A tyrosine sits exposed on a helical face of the target, a HEPN domain-containing protein from a Thermoprotei archaeon, with a pair of methionines further along and many arginines and lysines around it. Against this face lay a 65-residue minibinder, two helices joined by a loop. Every structure and every effect on binding described here was computed, not measured.

Target sequence: MRRAFSPRDFLDLATQISKAVATREELYVTNIEEAWIRTGISRAYYAAFLYVRRLLGLSRYKKADVHQRVIKRLKVEGGGYKYIGHRLSMLRSMRNKADYDLPPAYVSTLRDLERAVKLSTEIMNRARRLRWPPRSTGAL

Starting binder: NKKEEILEMLEERYDFLEKEYSKLVKKMDKSGSDEYSPEDDKALAKYIKEMHILWEIKMEVLENA

The predicted pose of the binder on its target:
Amino acid sequence: MRRAFSPRDFLDLATQISKAVATREELYVTNIEEAWIRTGISRAYYAAFLYVRRLLGLSRYKKADVHQRVIKRLKVEGGGYKYIGHRLSMLRSMRNKADYDLPPAYVSTLRDLERAVKLSTEIMNRARRLRWPPRSTGAL
Amino acid sequence: NKKEEILEMLEERYDFLEKEYSKLVKKMDKSGSDEYSPEDDKALAKYIKEMHILWEIKMEVLENA
Repeated sequence: MRRAFSPRDFLDLATQISKAVATREELYVTNIEEAWIRTGISRAYYAAFLYVRRLLGLSRYKKADVHQRVIKRLKVEGGGYKYIGHRLSMLRSMRNKADYDLPPAYVSTLRDLERAVKLSTEIMNRARRLRWPPRSTGAL
Repeated sequence: NKKEEILEMLEERYDFLEKEYSKLVKKMDKSGSDEYSPEDDKALAKYIKEMHILWEIKMEVLENA
């Protein structure tokens, strides 16, 4: 039986894309290389976002502002949660560019993808060192 | 060219800040506390703000070149 999907699977996918682009291992697919890069950036964001959203108890909050709600909740909590919130906000900005902005105004690069993977990894690693849910926001 | 030089400068500065940020986070992890000293909190906030600003500047350079 295959194991259930987890947010870390998206981070693994983004990492595999980064490696494939860096090493040119899948050269016959590289005529759409930027699409692979953009996909990796987006998945790196969703890996971190879904992970933290679950830890905050917001998996059932389905409204369109859920991304902002997760980030705001972390920033309001303070301490280590605040810094996760700020890092996730930057990663969201990177995802917004990758998902919506087109040439010539924006072009995604391998370096952007490498940075997104690093950010996502750091967020998830930092989250593991904190207590969940945050003590001061149990009612929210 | 000038655009490529500017972008590389931004990336080098970002990488420097990220290394300093990582050192500070590791220092704080040894303390075992979610509460940071006022000095360390200010430094961490500064690193994060500067990294985000560098990203925004990069986006502007790409858009207006």

That tyrosine is the target's Y83, and the binder's Y36, L44 and I48 packed around it. The binder's first helix offered acids to the target's arginines, while its second laid W55 across the target's M90 and M94. Below, residues numbered above 65 are the target's, and the rest are the binder's unless stated otherwise.

The first step combined S22I, I48H and E63A, and in the prediction it appeared to compromise binding badly. I48 had rested against Y83, H86 and R87, whereas histidine reached only H86, and Y36 also came away from Y83. Positions 22 and 63 made little contact before or after. Packing around Y83 had changed, but no single edit could be blamed.

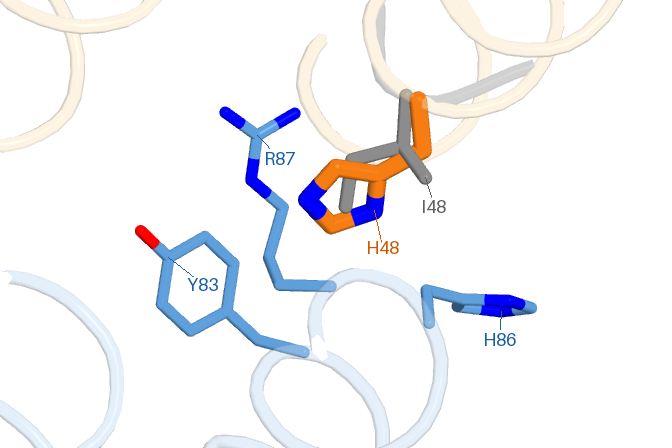
The binder's I48H beside target Y83, H86 and R87, with the old side chain gray, the new one orange and target residues blue. In every panel, a dashed line is a polar contact in that particular model; only those that persist from model to model count as bonds in the text.

Applied to the current lead, still the starting design, M59N was predicted to disfavor binding strongly. Methionine had spanned K97 and Y106. The shorter, polar asparagine kept only Y106, and the hydrogen bond to S93 passed from W55 to H52. This spot probably needs a long nonpolar side chain to cover the lysine's hydrocarbon stem.

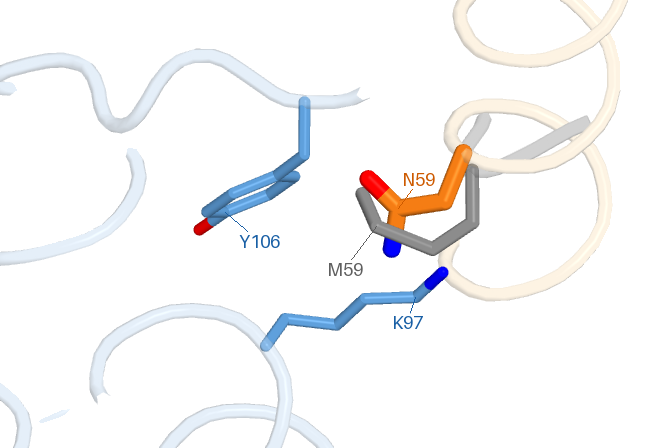
M59N with target K97 and Y106.

Swapping in S22I, Y36Q and D41E left a much weaker predicted binder, with no reliable placement on the target. Y36 had leaned on Y83, while D41 had hydrogen-bonded to it and paired with K82. Disturbing both may have loosened that end of the interface.

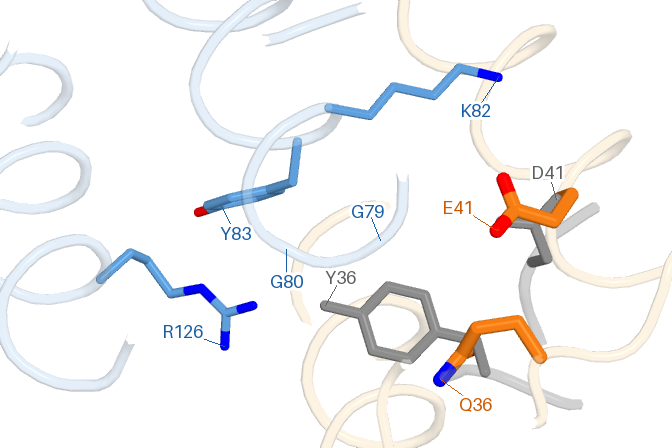
D41E and Y36Q near target G79, K82 and Y83.

With Y14R, D29N and W55Q, modelled engagement faded sharply. The binder moved to a different pose, with R14 and Q55 against the target's C-terminal tail. The edits had removed two aromatic contacts with M90 and the salt bridges to R126 and R129, so presumably too little remained to hold the original site.

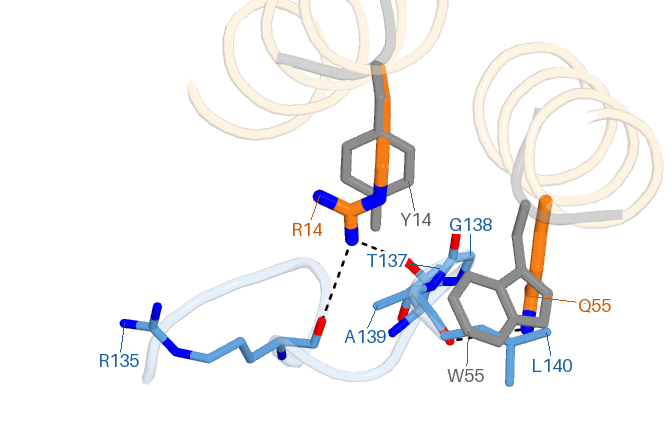
W55Q and Y14R with target R135 and T137 to L140, the old binder laid onto the new pose.

Y14D was assessed alone, and its computed binding was far weaker than the current lead's. The tyrosine had lain against M90 and R115, and no dependable pose emerged without it. An acid might seem a natural partner for arginine, but the ring's broad surface apparently mattered more.

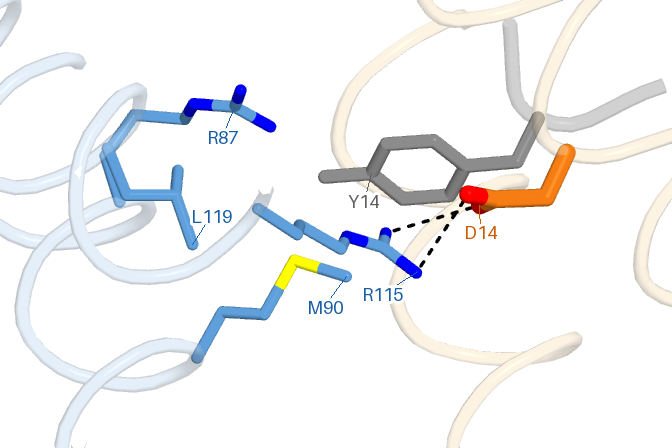
Y14D among target R87, M90, R115 and L119.

According to the modelling, E11M, I48R and M59I together compromised binding severely, leaving the pose uncertain. E11 had formed salt bridges with R111 and R115, which methionine cannot do. Arginine at 48 would bring positive charge near R87, and isoleucine at 59 has less reach than methionine. Any of these could have contributed.

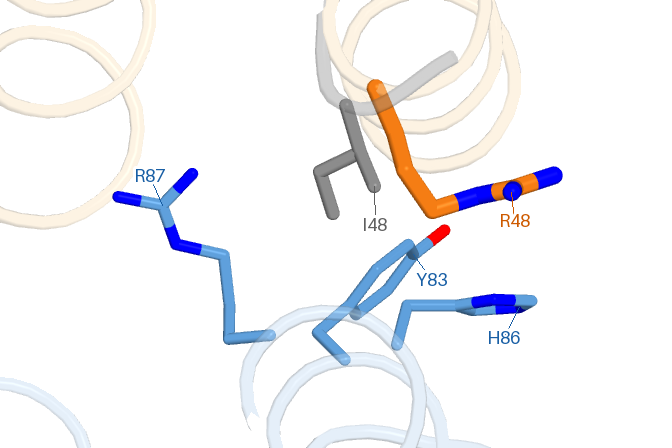
I48R with target Y83, H86 and R87, the variant laid onto the earlier pose.

Made on the same lead, Y14F, L44Q and L62R heavily disfavored predicted binding. They took the hydroxyl from the ring beside R115 and put polar side chains where leucines had covered Y83 and Y106. Losing that nonpolar cover is a plausible cause, though there was no trustworthy pose to check it against.

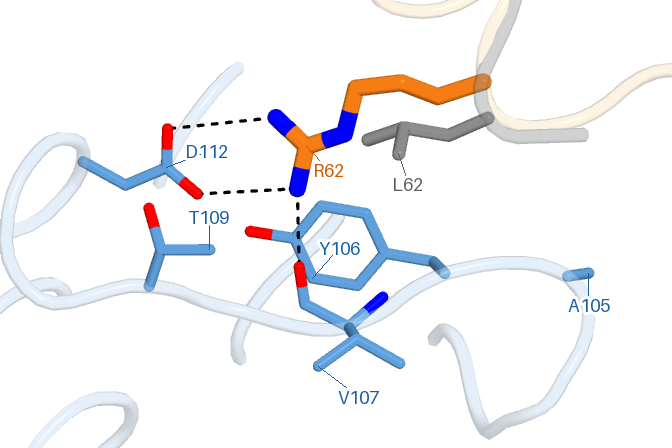
L62R near target A105, Y106 and D112.

Introducing E11L, Y14D and V25A was expected to give a far weaker binder, and again no pose was convincing. Y14D had done similar harm alone and may have been enough. The step therefore said little about E11's salt bridges or V25's contact with R126.

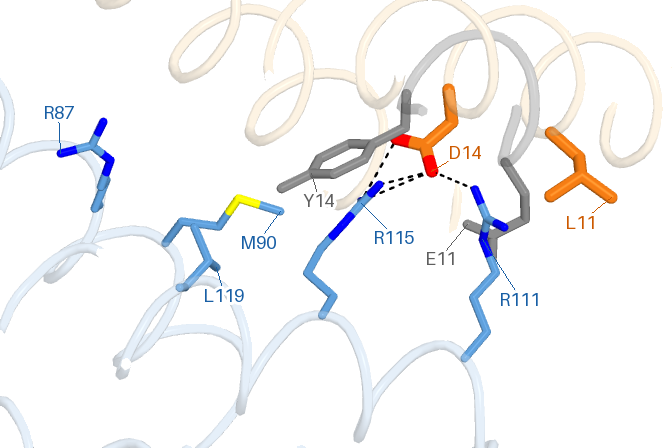
Y14D and E11L with target M90, R111 and R115.

For the variant carrying E18D, S22I and I48H, predicted engagement intensified, and it became the current lead. The shorter D18 kept both salt bridges, to R87 and K118, while I22 only grazed the target and H48 rested on H86. Elsewhere, E8 paired with R111 and Y21 settled against Y83. Two of these edits had appeared in the first step, so the difference lay in adding E18D, retaining E63, or both. The contacts do not readily explain the reversal.

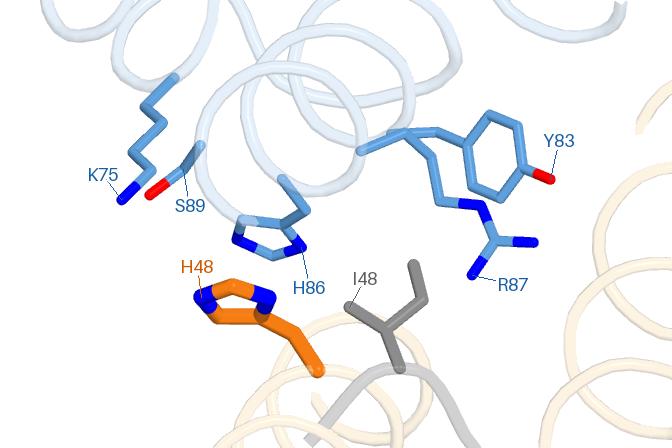
I48H with target Y83, H86, R87 and S89.

Next came D18Q, L44I and E63F, whose computed binding fell far below that of the current lead, with no credible pose. Glutamine removed the charge that had paired with R87 and K118, a likely cost. However, the step also reshaped the side chain covering G79 and Y83 and put a bulky ring beside A105.

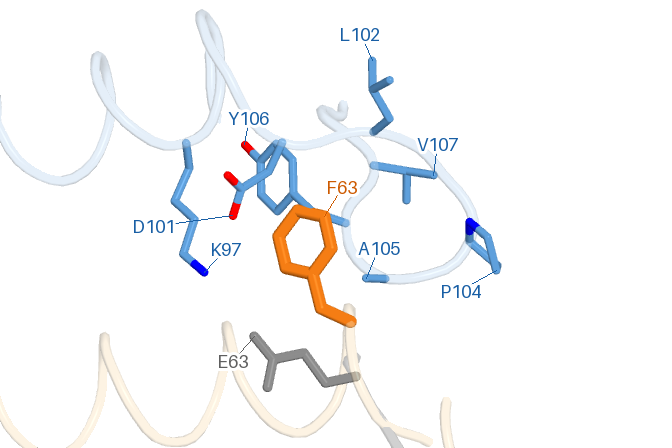
E63F near target K97, D101 and A105, the variant laid onto the earlier pose.

Per the calculation, D41E alone appeared to compromise binding. Aspartate had made a salt bridge with K82, whereas glutamate merely brushed G79 and K82. Since the charge was unchanged, the extra methylene probably carried the carboxylate out of position.

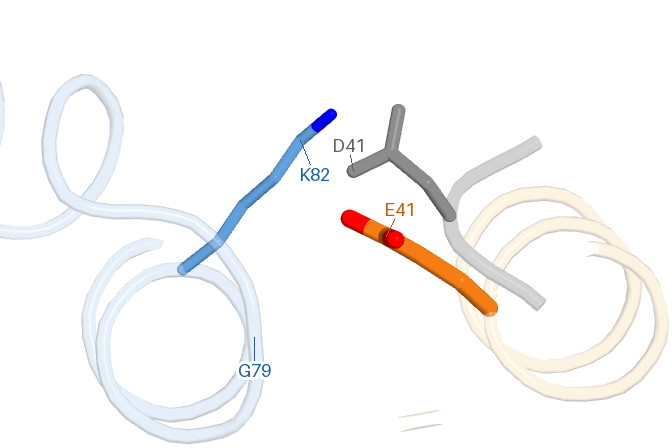
D41E with target G79 and K82.

Applied to the current lead, V25A, D29E and A45D favored binding in the model, and all three were carried forward. A25 stayed on Y83 but let go of R126, while the longer E29 lay along R126 and kept the salt bridges to it and R129. A45 had scarcely reached the target, but D45 paired with K82 and hydrogen-bonded to H86. Those new polar contacts are an attractive explanation, although no variant isolated them.

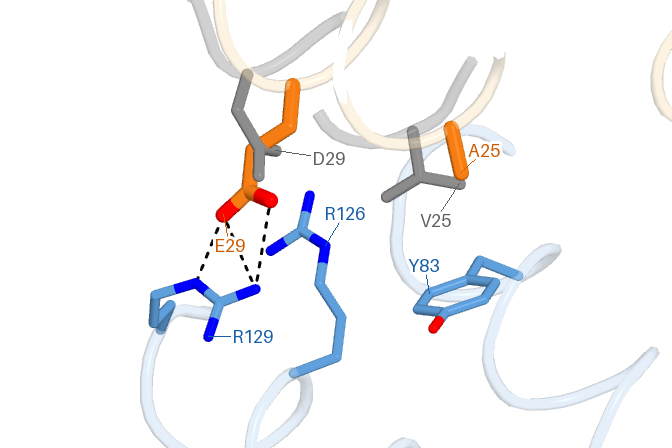
D29E and V25A with target Y83, R126 and R129.

Swapping in E8Q, E29K and L62Y produced a much weaker binder in the prediction. Q8 lost the salt bridge to R111, and Y62 sat on A105 where leucine had met Y106. K29 replaced two salt bridges with a positive charge facing R126 and R129, chemically the most suspect of the three changes.

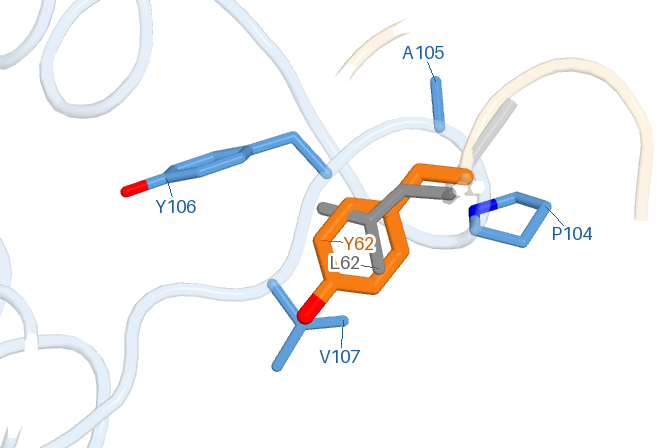
L62Y beside target P104, A105, Y106 and V107.

With E11Q, E29D and L44M, modelled engagement fell away steeply and the binder could not be placed with confidence. Q11 lacked the charge that had paired with R115, and a more flexible methionine replaced the leucine on H86. Aspartate at 29 had served in earlier leads, which casts some suspicion on the other two edits.

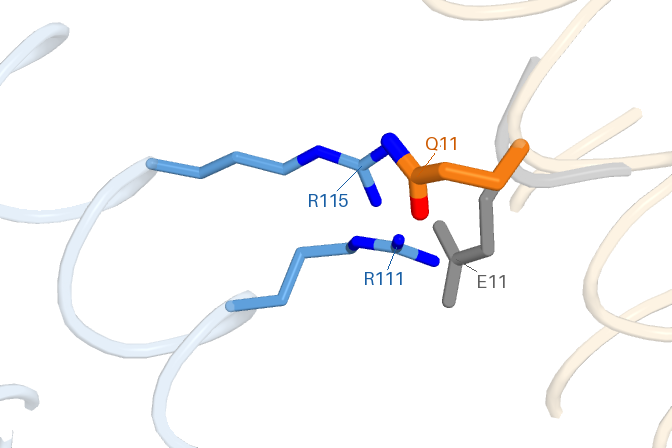
E11Q with target R111 and R115, the variant laid onto the earlier pose.

When E11H, L62D and E63D were assessed, predicted binding was weaker than the current lead's. Histidine hydrogen-bonded to R111 and R115 and lay against both, but made no salt bridge. D62 gave up leucine's contact with Y106, and D63 lost the pairing that E63 had made with K97. The cost may have been shared between the two helices.

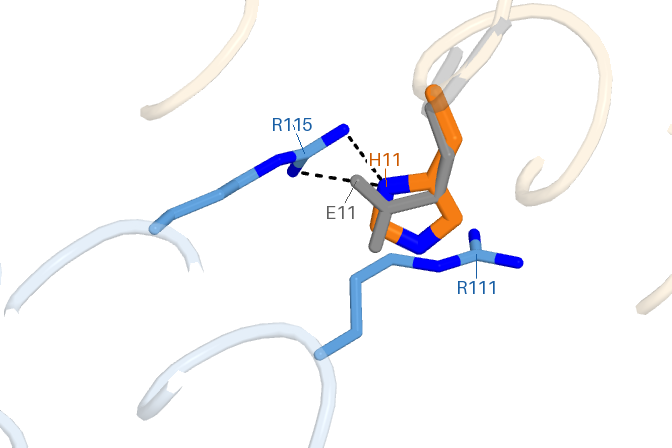
E11H with target R111 and R115.

In the calculation, E11Y, I22Y and D41Y appeared to damage binding greatly, and no pose could be trusted. The acids serving R115 and K82 were both gone, and a large ring occupied position 22, near R87, K118 and E122. Lost charge pairing and crowding are both plausible causes.

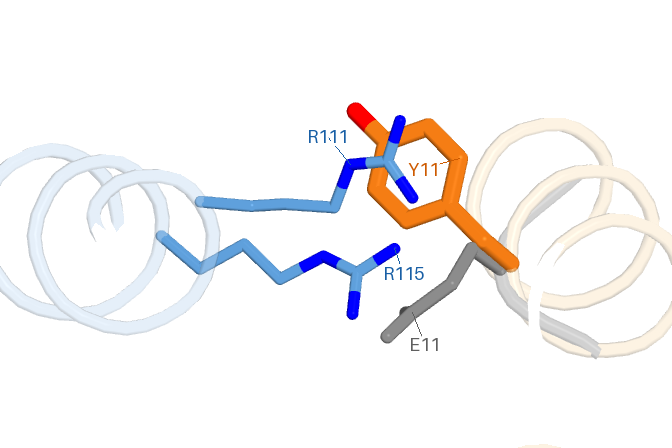
E11Y with target R111 and R115, the variant laid onto the earlier pose.

Introduced alone into the current lead, Y21D strongly disfavored computed binding. The tyrosine had contacted Y83, H86 and R87 and hydrogen-bonded to H86. Aspartate traded all of that for a salt bridge with R87. As at position 14, a complementary charge seemed a poor substitute for a well-packed ring.

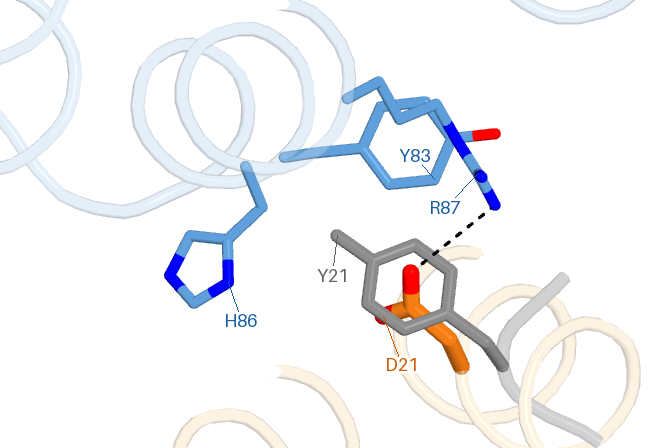
Y21D with target Y83, H86 and R87.

Swapping in Y36F left a stronger predicted binder, which became the current lead. In the preceding lead, this loop tyrosine had only skimmed G79, but phenylalanine packed against both G79 and Y83. L44 regained Y83, and Y21 left H86 to hydrogen-bond with the Y83 backbone. Removing the hydroxyl probably let the ring settle closer without burying a polar group.

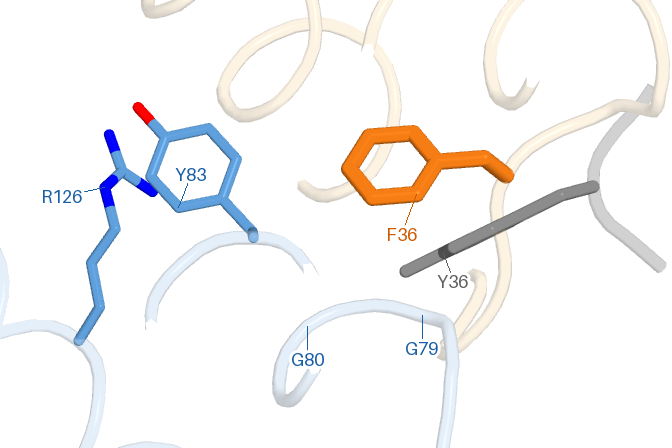
Y36F with target G79, G80, Y83 and R126.

For the variant with D15T, E29M and K58N, predicted engagement dropped drastically, without a well-defined pose. Each edit removed a charged partner: D15 had paired with R115, E29 with R126 and R129, and K58 with D112. Their combined loss is the likely cause, though their shares cannot be separated.

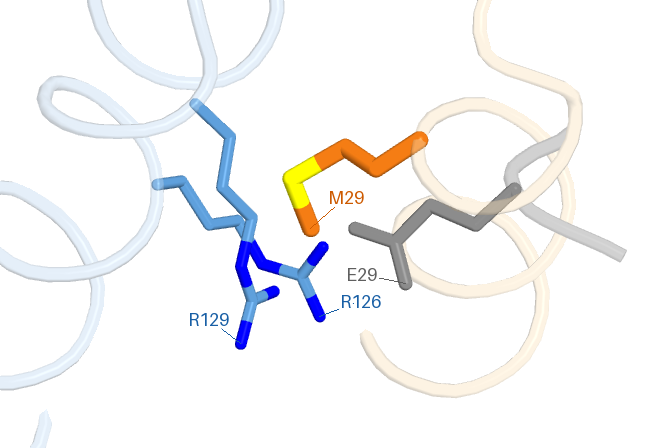
E29M with target R126 and R129, the variant laid onto the earlier pose.

The best design overall was thus the Y36F lead, which also carried E18D, S22I, V25A, D29E, A45D and I48H. Its predicted binding was far better than the starting design's, and its interface was modelled with confidence.

Final binder: NKKEEILEMLEERYDFLDKEYIKLAKKMEKSGSDEFSPEDDKALDKYHKEMHILWEIKMEVLENA

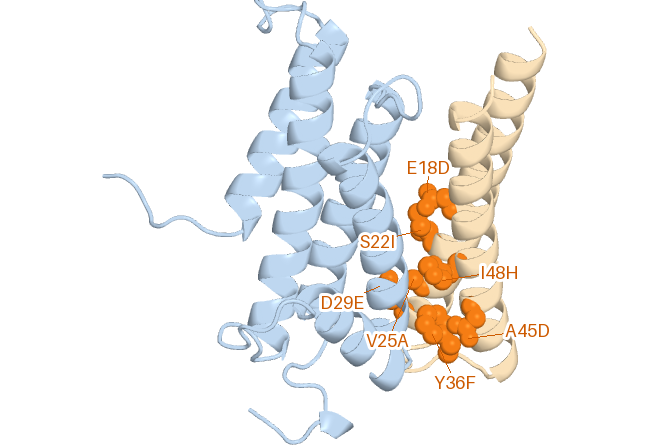
The whole final complex, with the target pale blue, the binder pale orange and the side chains that differ from the start as orange spheres.

The predictions favor a binder that lays aromatic and nonpolar side chains along this face and surrounds them with acids. Around the target's Y83, they prefer tyrosine at binder position 21 and phenylalanine at 36, accompanied by A25 and L44. Further along, they favor Y14 against R115 and M59 across K97 and Y106, with W55 covering M90 and M94. Single edits support the choices at 14, 21, 36 and 59, while the others rest on contacts and combined edits.

For the target's basic residues, the favored partners are E8 for R111, E11 and D15 for R115, D18 for R87 and K118, E29 for R126 and R129, and D41 and D45 for K82. The binder's K58 answers the target's D112. Length can matter as well as charge, since aspartate was preferred to glutamate at 41. The predictions argue against neutralizing or reversing these acids, although that evidence comes from combined edits. They argue more directly against a short polar residue at 59, and against trading the rings at 14 or 21 for aspartate, however positive the neighboring surface looks.